Target, a polyketide cyclase (possibly one domain of it): MTPQRFVFHHEWSLPGPAEPVIDALADIEHYPRWWPQVRSVESLDVMSGRARIRSLLPVTLHLVLTREIEDREGGHLRVALDGDLSGWAQWSVATSGEMTTATFDQEVRVAARLSRAATLAPAVLRANHAWMMRQGRHGLAQEITRCR

Starting design, an 84-residue minibinder: DELDELLEDYKVIAFLFRHLIVQFYEMAERSYERWEAEGMYEGTEALEDFYAFVELYNEMREAYPGFLRRFEAFKRRYRREKGL

Modelled complex:
């Protein structure tokens, strides 16, 4: 049986230029500083790390992230995901006027231990994801404002 | 037992649905009260939070009846297979 597939898309609008946004999003090791649901990130090597993710549900996701693209000039960042979710996530960052838009796209399949919840109540998993993404936008906005 | 495990999973998920519905409603209330206390200006964090929690609340409310219908159908199957 093919594991259930989830596709997510979000747009974060942030004031100011793209460079601080790109720098923060590329610096995955420091996501826990501003993104509360990213509980920890531990480097495994230059291209990969282990992350613990916990949103509203009493479930901690354990992921291995591997960098696939880091194009800072073009504003395109992409990682492969493995572990409790498998697939990919990416950011596309662009300016429009005095605002920067960070577009998040993700396509994942859930691991076997989450498969039953994904089948019985995908809305619960989607709400848990949506909360994390809203908190991430708030956290990033604060993080780039605190820059001197 | 696989059937007993599935029953337990349904119960846990039903609790989570109800918990999140209540939690998002309460978060929306607190955000609205904060917005009022801050002067009810447009484009503020409190107002954005309010709309976000209302949207999450509505999504859970829309999904919950379908989940309950499936859970009730499963409970009938469970009782049949257990001879209850």

The site follows a largely helical stretch of the target from Arg116 to His138, with the target's loop residues Leu56, Leu57 and Pro58 alongside. Its middle is nonpolar, including Leu120, Ala121, Val124, Ala127 and Trp131, and two binder helices lie against it. Residues numbered above 84 are the target's, and the others are the binder's unless stated. Every structure and outcome here is computed, and none has been confirmed by experiment.

Ile13, in the first helix, rests against the target's Ala117 and Leu120. Is the Ile13Leu mutant a stronger binder than the starting design?

Prediction: Yes, much stronger, and it becomes the working design. Leu13 keeps both contacts and adds Ala121. Phe17 now reaches Ala123, Phe67 meets Ala121, and Glu5 forms a salt bridge with Arg116. Moving the side chain's branch away from the backbone probably lets the helix settle more snugly.

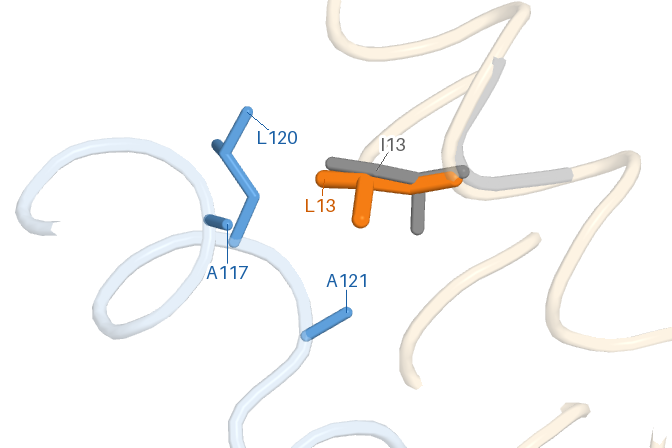
Ile13Leu beside Ala117, Leu120 and Ala121, with the old side chain gray, the new one orange and target residues blue. Throughout, dashed lines are the polar contacts of just the one model drawn; the text counts only contacts that most of the models share.

Phe17 covers Ala121, Ala123 and Val124, while Asp49 pairs with Arg134. What does Phe17Trp + Asp49Gln do to binding?

Prediction: Binding becomes much weaker. Trp17 touches the same residues and Leu16 gains the target's Pro58, but Gln49 has no steady partner. The lost salt bridge, the bulkier ring or both could be responsible.

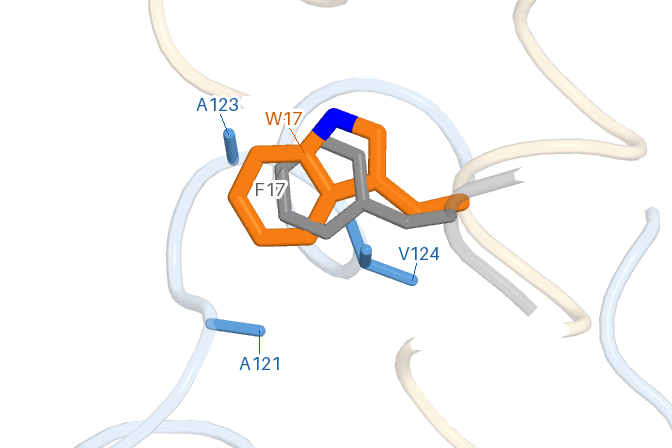
Phe17Trp beside the target's Ala121, Ala123 and Val124.

Arg70 donates a hydrogen bond to the backbone of Leu120. Does Arg70Leu improve, impair or maintain binding?

Prediction: It likely maintains binding, and Arg70 stays. Leu70 only grazes Leu120, and Glu5 loses its salt bridge, suggesting that neither polar link contributes much.

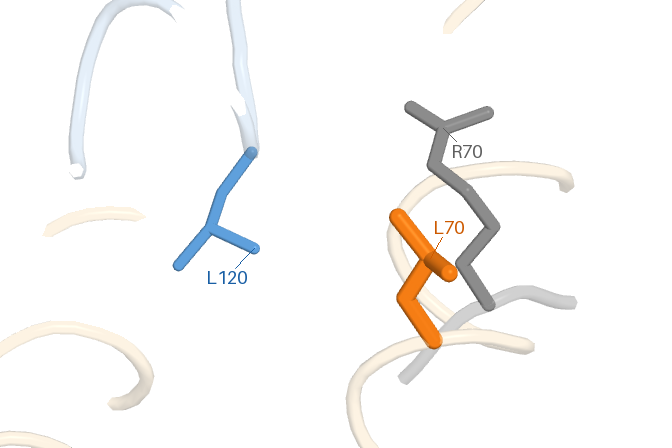
Arg70Leu beside the target's Leu120.

Glu48 forms a salt bridge with Arg137. Would you call the Glu48Gln mutant a stronger or weaker binder?

Prediction: Neither; it is comparable and is not kept. Gln48 makes a hydrogen bond with Arg134 involving the backbone, and Leu16 reaches the target's Pro58, perhaps offsetting the lost charge pair.

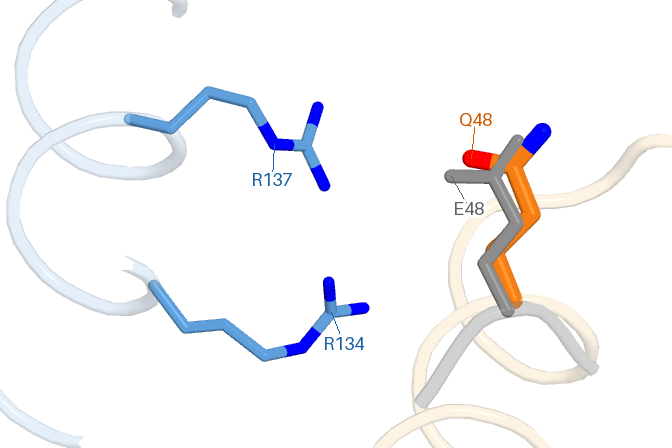
Glu48Gln beside the target's Arg134 and Arg137.

Phe17 lies on Ala121, Ala123 and Val124, Glu45 hydrogen-bonds to His138, and Ala63 brushes Ala123. Suppose we introduce Phe17Leu + Glu45Gly + Ala63Gly: what happens to binding?

Prediction: Binding decreases sharply. The binder can no longer be placed reliably, so there are no new contacts to read. Removing a central ring and adding two glycines, which tend to loosen helices, could each do harm.

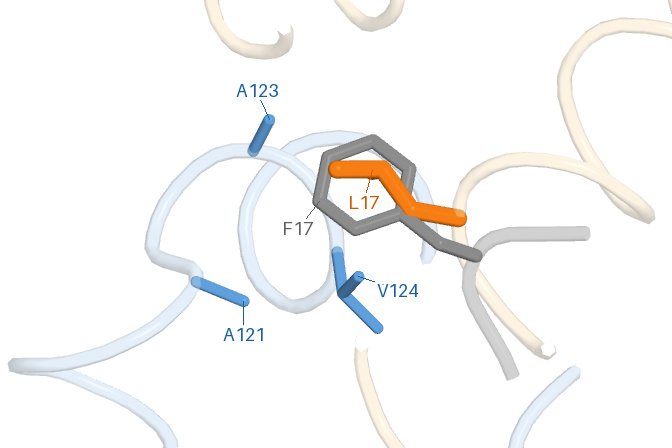
Phe17Leu beside the target's Ala121, Ala123 and Val124.

Leu6 contacts Leu120, Gln23 skims the target's Leu56, and the binder's own Leu56 just reaches Ala130. Is Leu6Met + Gln23Asn + Leu56Glu stronger than the working design?

Prediction: No, much weaker. Again the binder's placement is uncertain. A carboxylate near nonpolar Ala130 is a plausible cause, but the three substitutions cannot be separated.

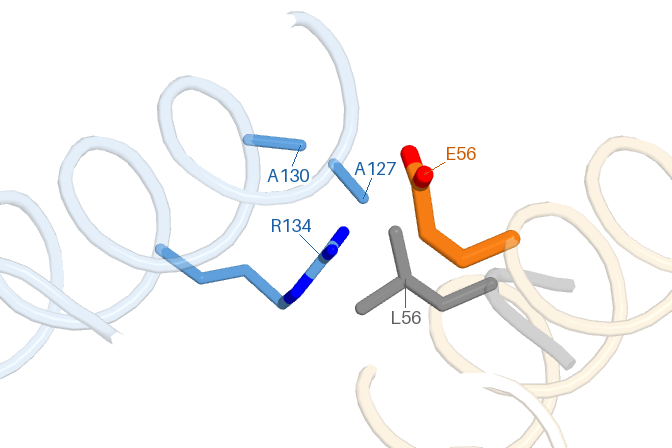
The binder's Leu56Glu beside the target's Ala127, Ala130 and Arg134.

Leu6 sits on Leu120, Glu45 bonds to His138, and Phe53 leans on Trp131. What consequence does Leu6Trp + Glu45Gln + Phe53His have?

Prediction: Binding becomes stronger, and all three enter the working design. Trp6 spans Arg116 and Leu120, Gln45 rests on His138 without the hydrogen bond, and His53 scarcely reaches Trp131. The broader reach of Trp6 is a tempting explanation, but this mutant does not isolate it.

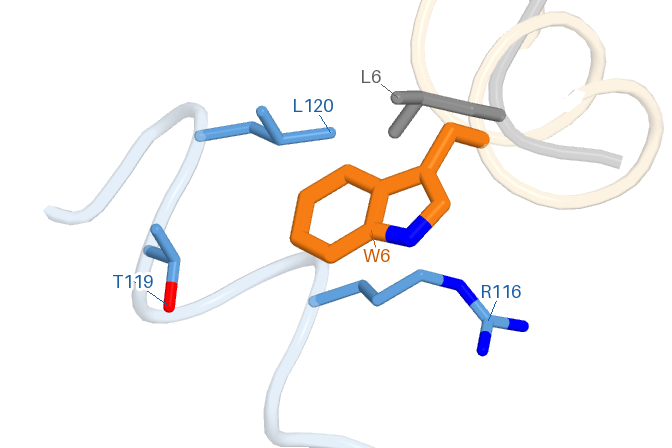
Leu6Trp beside the target's Arg116, Thr119 and Leu120.

Asp9 lies against Arg116 in a salt bridge, and Gln45 touches His138. Would Asp9Pro + Gln45Arg improve, impair or maintain binding?

Prediction: It likely impairs binding. Arg45 still touches His138, but Pro9 has no steady contact. Although Tyr10 and Arg70 gain packing, Glu5 loses Arg116, Trp6 loses Leu120, and Leu16 loses the target's Leu57. Proline may distort the first helix, and arginine may be unwelcome near the target's own arginines.

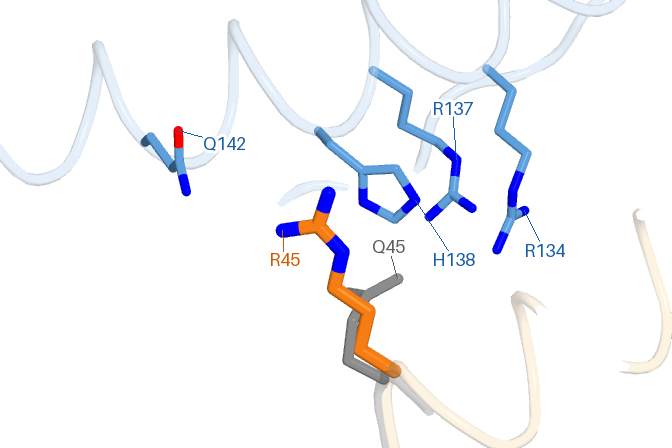
Gln45Arg beside the target's Arg134, Arg137, His138 and Gln142.

Ala52 sits against Arg134. Would Ala52Asp give a stronger or weaker binder?

Prediction: Neither, so the working design stands. Asp52 and Glu55 form salt bridges with Arg134, and the binder's Leu56 also meets it, but Asp49 loses its own bridge. The arginine seems merely to trade partners.

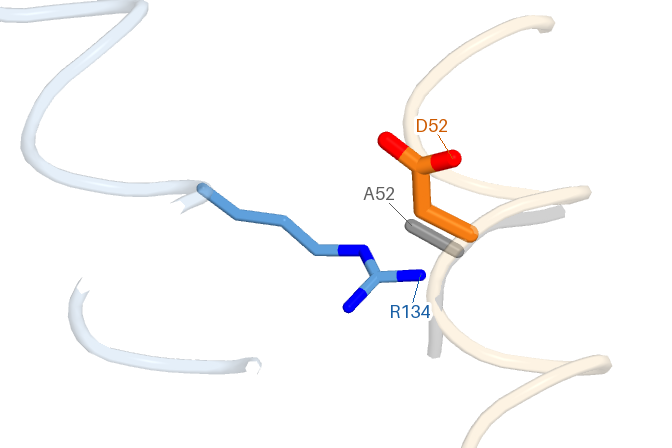
Ala52Asp beside the target's Arg134.

Take that same alanine against Arg134. What happens to binding with Ala52Phe?

Prediction: Binding increases, and Phe52 is carried forward. The ring keeps Arg134 and adds Ala130 and Trp131. Covering nonpolar surface appears to be worth more here than pairing with the nearby charge.

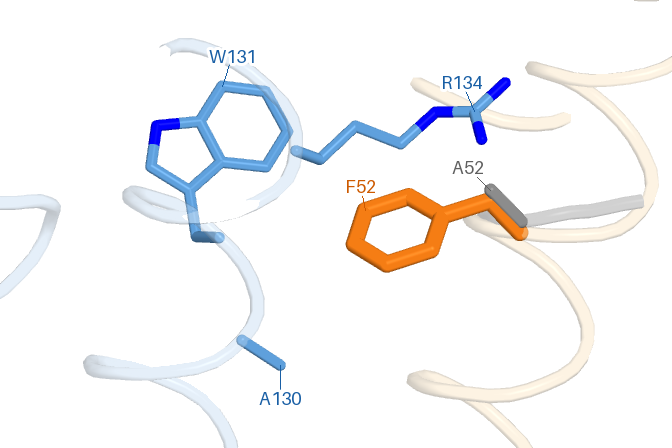
Ala52Phe beside the target's Ala130, Trp131 and Arg134.

Trp6 spans Arg116 and Leu120. Is the reversion Trp6Leu stronger than the working design?

Prediction: No, equivalent, and Trp6 stays. Leu6 touches only Arg116, Glu5 loses its salt bridge, and Met60 gains Ala123. The large ring looks dispensable, which cautions against crediting it with the earlier gain.

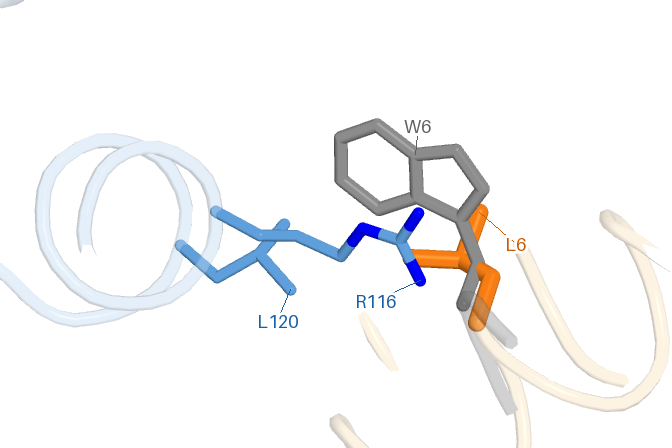
Trp6Leu beside the target's Arg116 and Leu120.

Leu13 nestles among Ala117, Leu120 and Ala121, while Gln23 grazes the target's Leu56 and Ala63 grazes Ala123. What does Leu13Lys + Gln23Asn + Ala63Ile do to binding?

Prediction: Binding becomes much weaker. Lys13 keeps those neighbors and hydrogen-bonds to the Ala117 backbone, Asn23 and His19 engage the target's loop, and Ile63 remains marginal. However, Met60 loses Val124 and Phe67 loses Ala121. Burying a charge at position 13 may cost more than the new contacts repay, though the other substitutions could contribute.

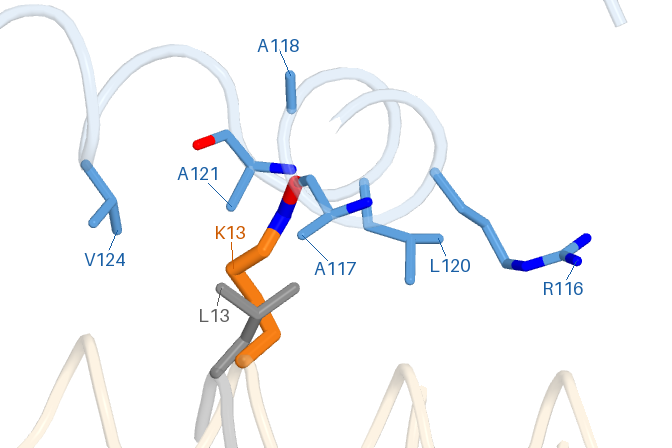
Leu13Lys among target residues including Ala117, Leu120 and Ala121.

Phe52 covers Ala130, Trp131 and Arg134, and His53 lightly touches Trp131. Should Phe52Glu + His53Gln improve, impair or maintain binding?

Prediction: It likely impairs binding. Glu52 contacts only Arg134, which swaps its salt bridge from Asp49 to Glu55, and Gln53 stays at the fringe of Trp131. Losing the ring's cover over Ala130 and Trp131 is the likeliest cost.

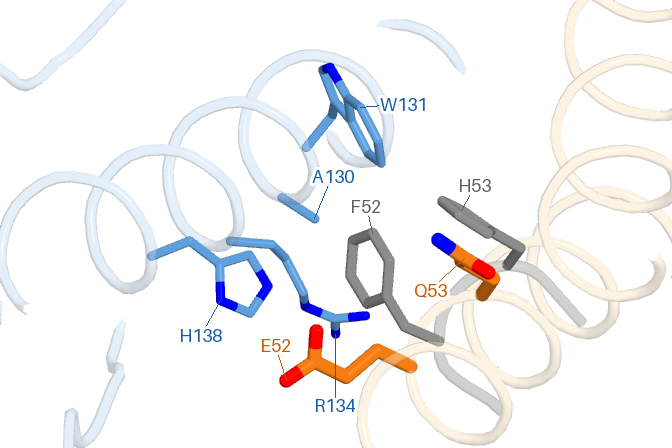
Phe52Glu + His53Gln beside the target's Ala130, Trp131, Arg134 and His138.

His19 has no steady target contact, and Gln45 rests on His138. Would you call His19Phe + Gln45Glu stronger or weaker?

Prediction: Stronger, and both join the working design. Glu45 restores the hydrogen bond to His138, Phe19 brushes the target's Leu56 and Leu57, and the binder's Leu56 gains Ala127. An acid plausibly suits this basic end of the site, as a nonpolar ring suits the loop, but their shares are unknown.

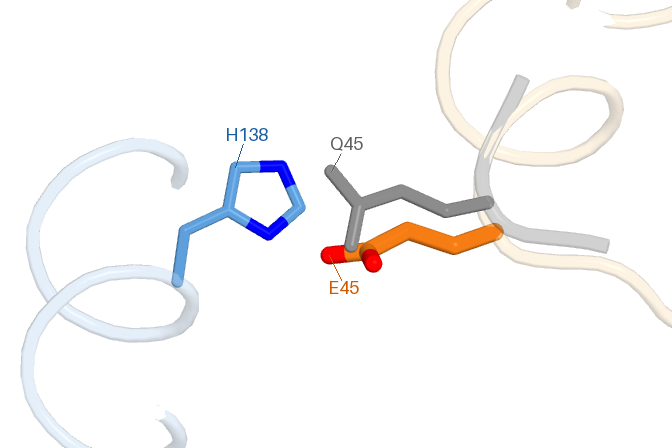
Gln45Glu beside the target's His138.

Glu48 now pairs with Arg134. In this setting, is Glu48Gln stronger than the working design?

Prediction: No, equivalent, and Glu48 remains. Gln48 hardly touches Arg134, while Glu45 gives up its His138 hydrogen bond and pairs with that arginine. Neighboring acids can apparently cover for one another.

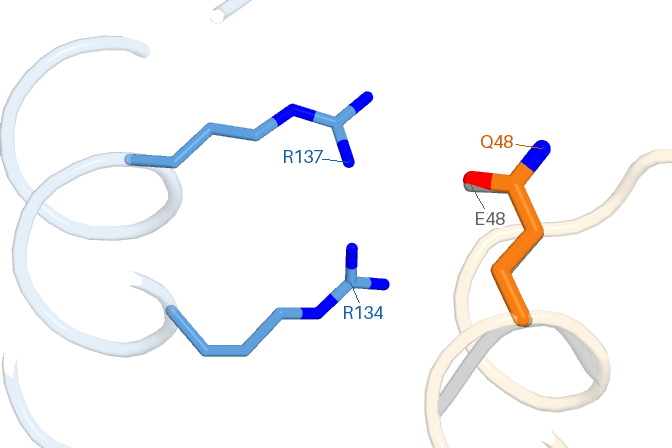
Glu48Gln beside the target's Arg134 and Arg137.

Met27 touches the target's Leu56 and Trp131, and Glu45 bonds to His138. What consequence does Met27Lys + Glu45Lys have?

Prediction: Binding becomes weaker. Lys27 keeps only Trp131, and Lys45 touches His138 without a hydrogen bond. Phe24 loses Trp131, Glu48 its salt bridge, and Asp49 its bond to His138. Positive charge probably fits poorly on the nonpolar patch, near the target's arginines, or both.

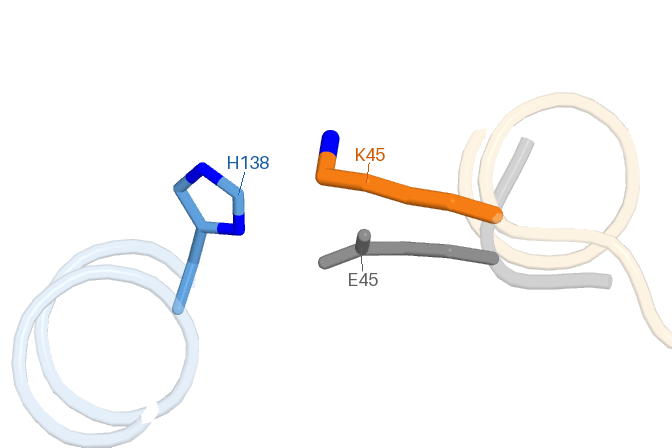
Glu45Lys beside the target's His138.

Trp6 still lies across Arg116 and Leu120. With Phe19 and Glu45 in place, does Trp6Leu improve, impair or maintain binding?

Prediction: It likely maintains binding, and Trp6 is retained. Leu6 keeps only Arg116, and Phe67 loses Leu120. Leucine again seems sufficient at this edge of the interface.

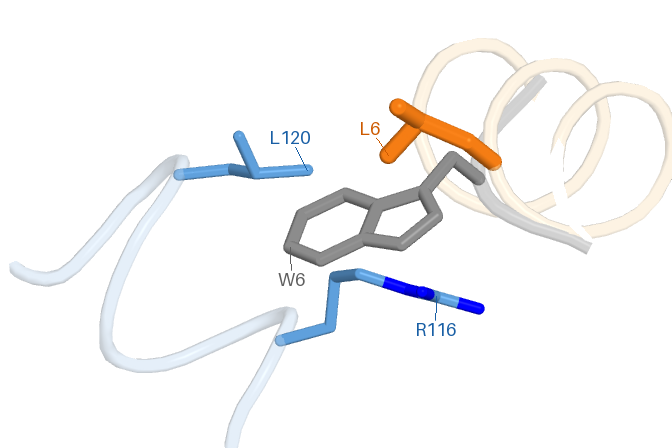
Trp6Leu beside the target's Arg116 and Leu120.

Phe52 lies over Ala130, Trp131 and Arg134. Would Phe52Asp alone give a stronger or weaker binder?

Prediction: Much weaker. Asp52 forms salt bridges with Arg134 and Arg137 but leaves Ala130 and Trp131. Phe17 and Met60 gain contacts, while Phe24 loses Trp131, Glu48 loses Arg134, and the binder's Leu56 loses Ala127. Salt bridges compete with water, which may explain why they fail to replace the ring's packing.

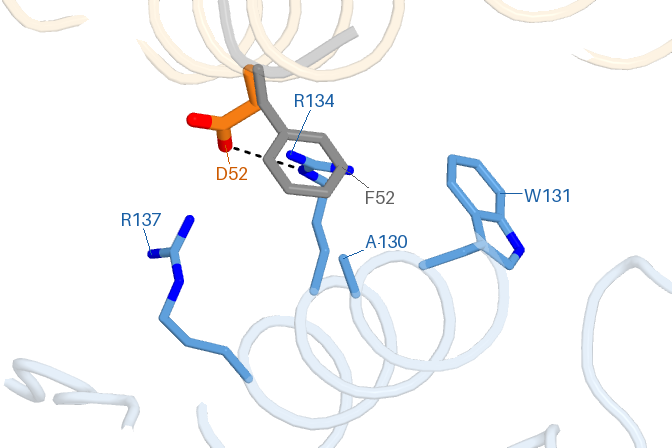
Phe52Asp beside the target's Ala130, Trp131, Arg134 and Arg137.

Trp6 contacts Arg116 and Leu120, and Phe67 contacts Leu120 and Ala121. If we introduce Trp6Lys + Phe67Ile, what happens to binding?

Prediction: Binding decreases. Lys6 has no steady partner, and Ile67 only skims Leu120. Tyr10, Leu13 and Met60 each lose a contact, despite gains such as a hydrogen bond from His53 to Trp131. Since leucine is tolerated at position 6, repulsion from Arg116 or loss of the Phe67 ring is a likelier cause than loss of tryptophan itself.

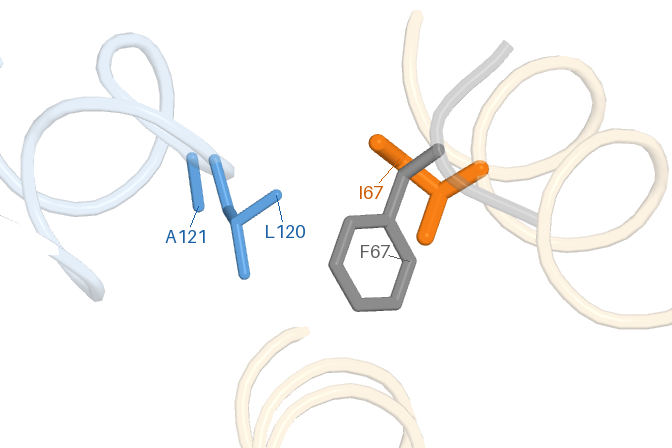
Phe67Ile beside the target's Leu120 and Ala121.

The best design overall carries Leu6Trp + Ile13Leu + His19Phe + Ala52Phe + Phe53His, with position 45 back at its original glutamate. It is predicted to bind much more strongly than the start, with a confidently modelled interface.

Final sequence: DELDEWLEDYKVLAFLFRFLIVQFYEMAERSYERWEAEGMYEGTEALEDFYFHVELYNEMREAYPGFLRRFEAFKRRYRREKGL

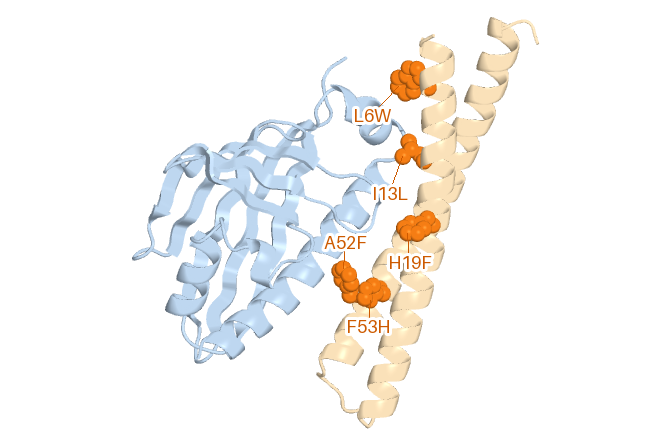
The final complex, with the target pale blue, the binder pale orange and side chains that differ from the start as orange spheres.

So what does this target want from a binder? The predictions favor a well-fitted nonpolar face, most clearly leucine at 13 against Ala117, Leu120 and Ala121, and phenylalanine at 52 over Ala130, Trp131 and Arg134. Phe17, Met27, the binder's Leu56 and Phe67 also look worth keeping, though they change only in combinations. Tyr10, Leu16, Leu20, Phe24 and Met60 complete the modelled face but go untested.

At the ends, the predictions lean toward acids: Asp9 facing Arg116, and Glu45 and Asp49 near Arg134 and His138. They allow tryptophan or leucine at 6, glutamate or glutamine at 48, and arginine or leucine at 70. They disfavor trading the ring at 52 for an acid and, on the less direct evidence of combined substitutions, placing charges on the nonpolar face, positive residues near the target's arginines, or proline and glycine within the helices.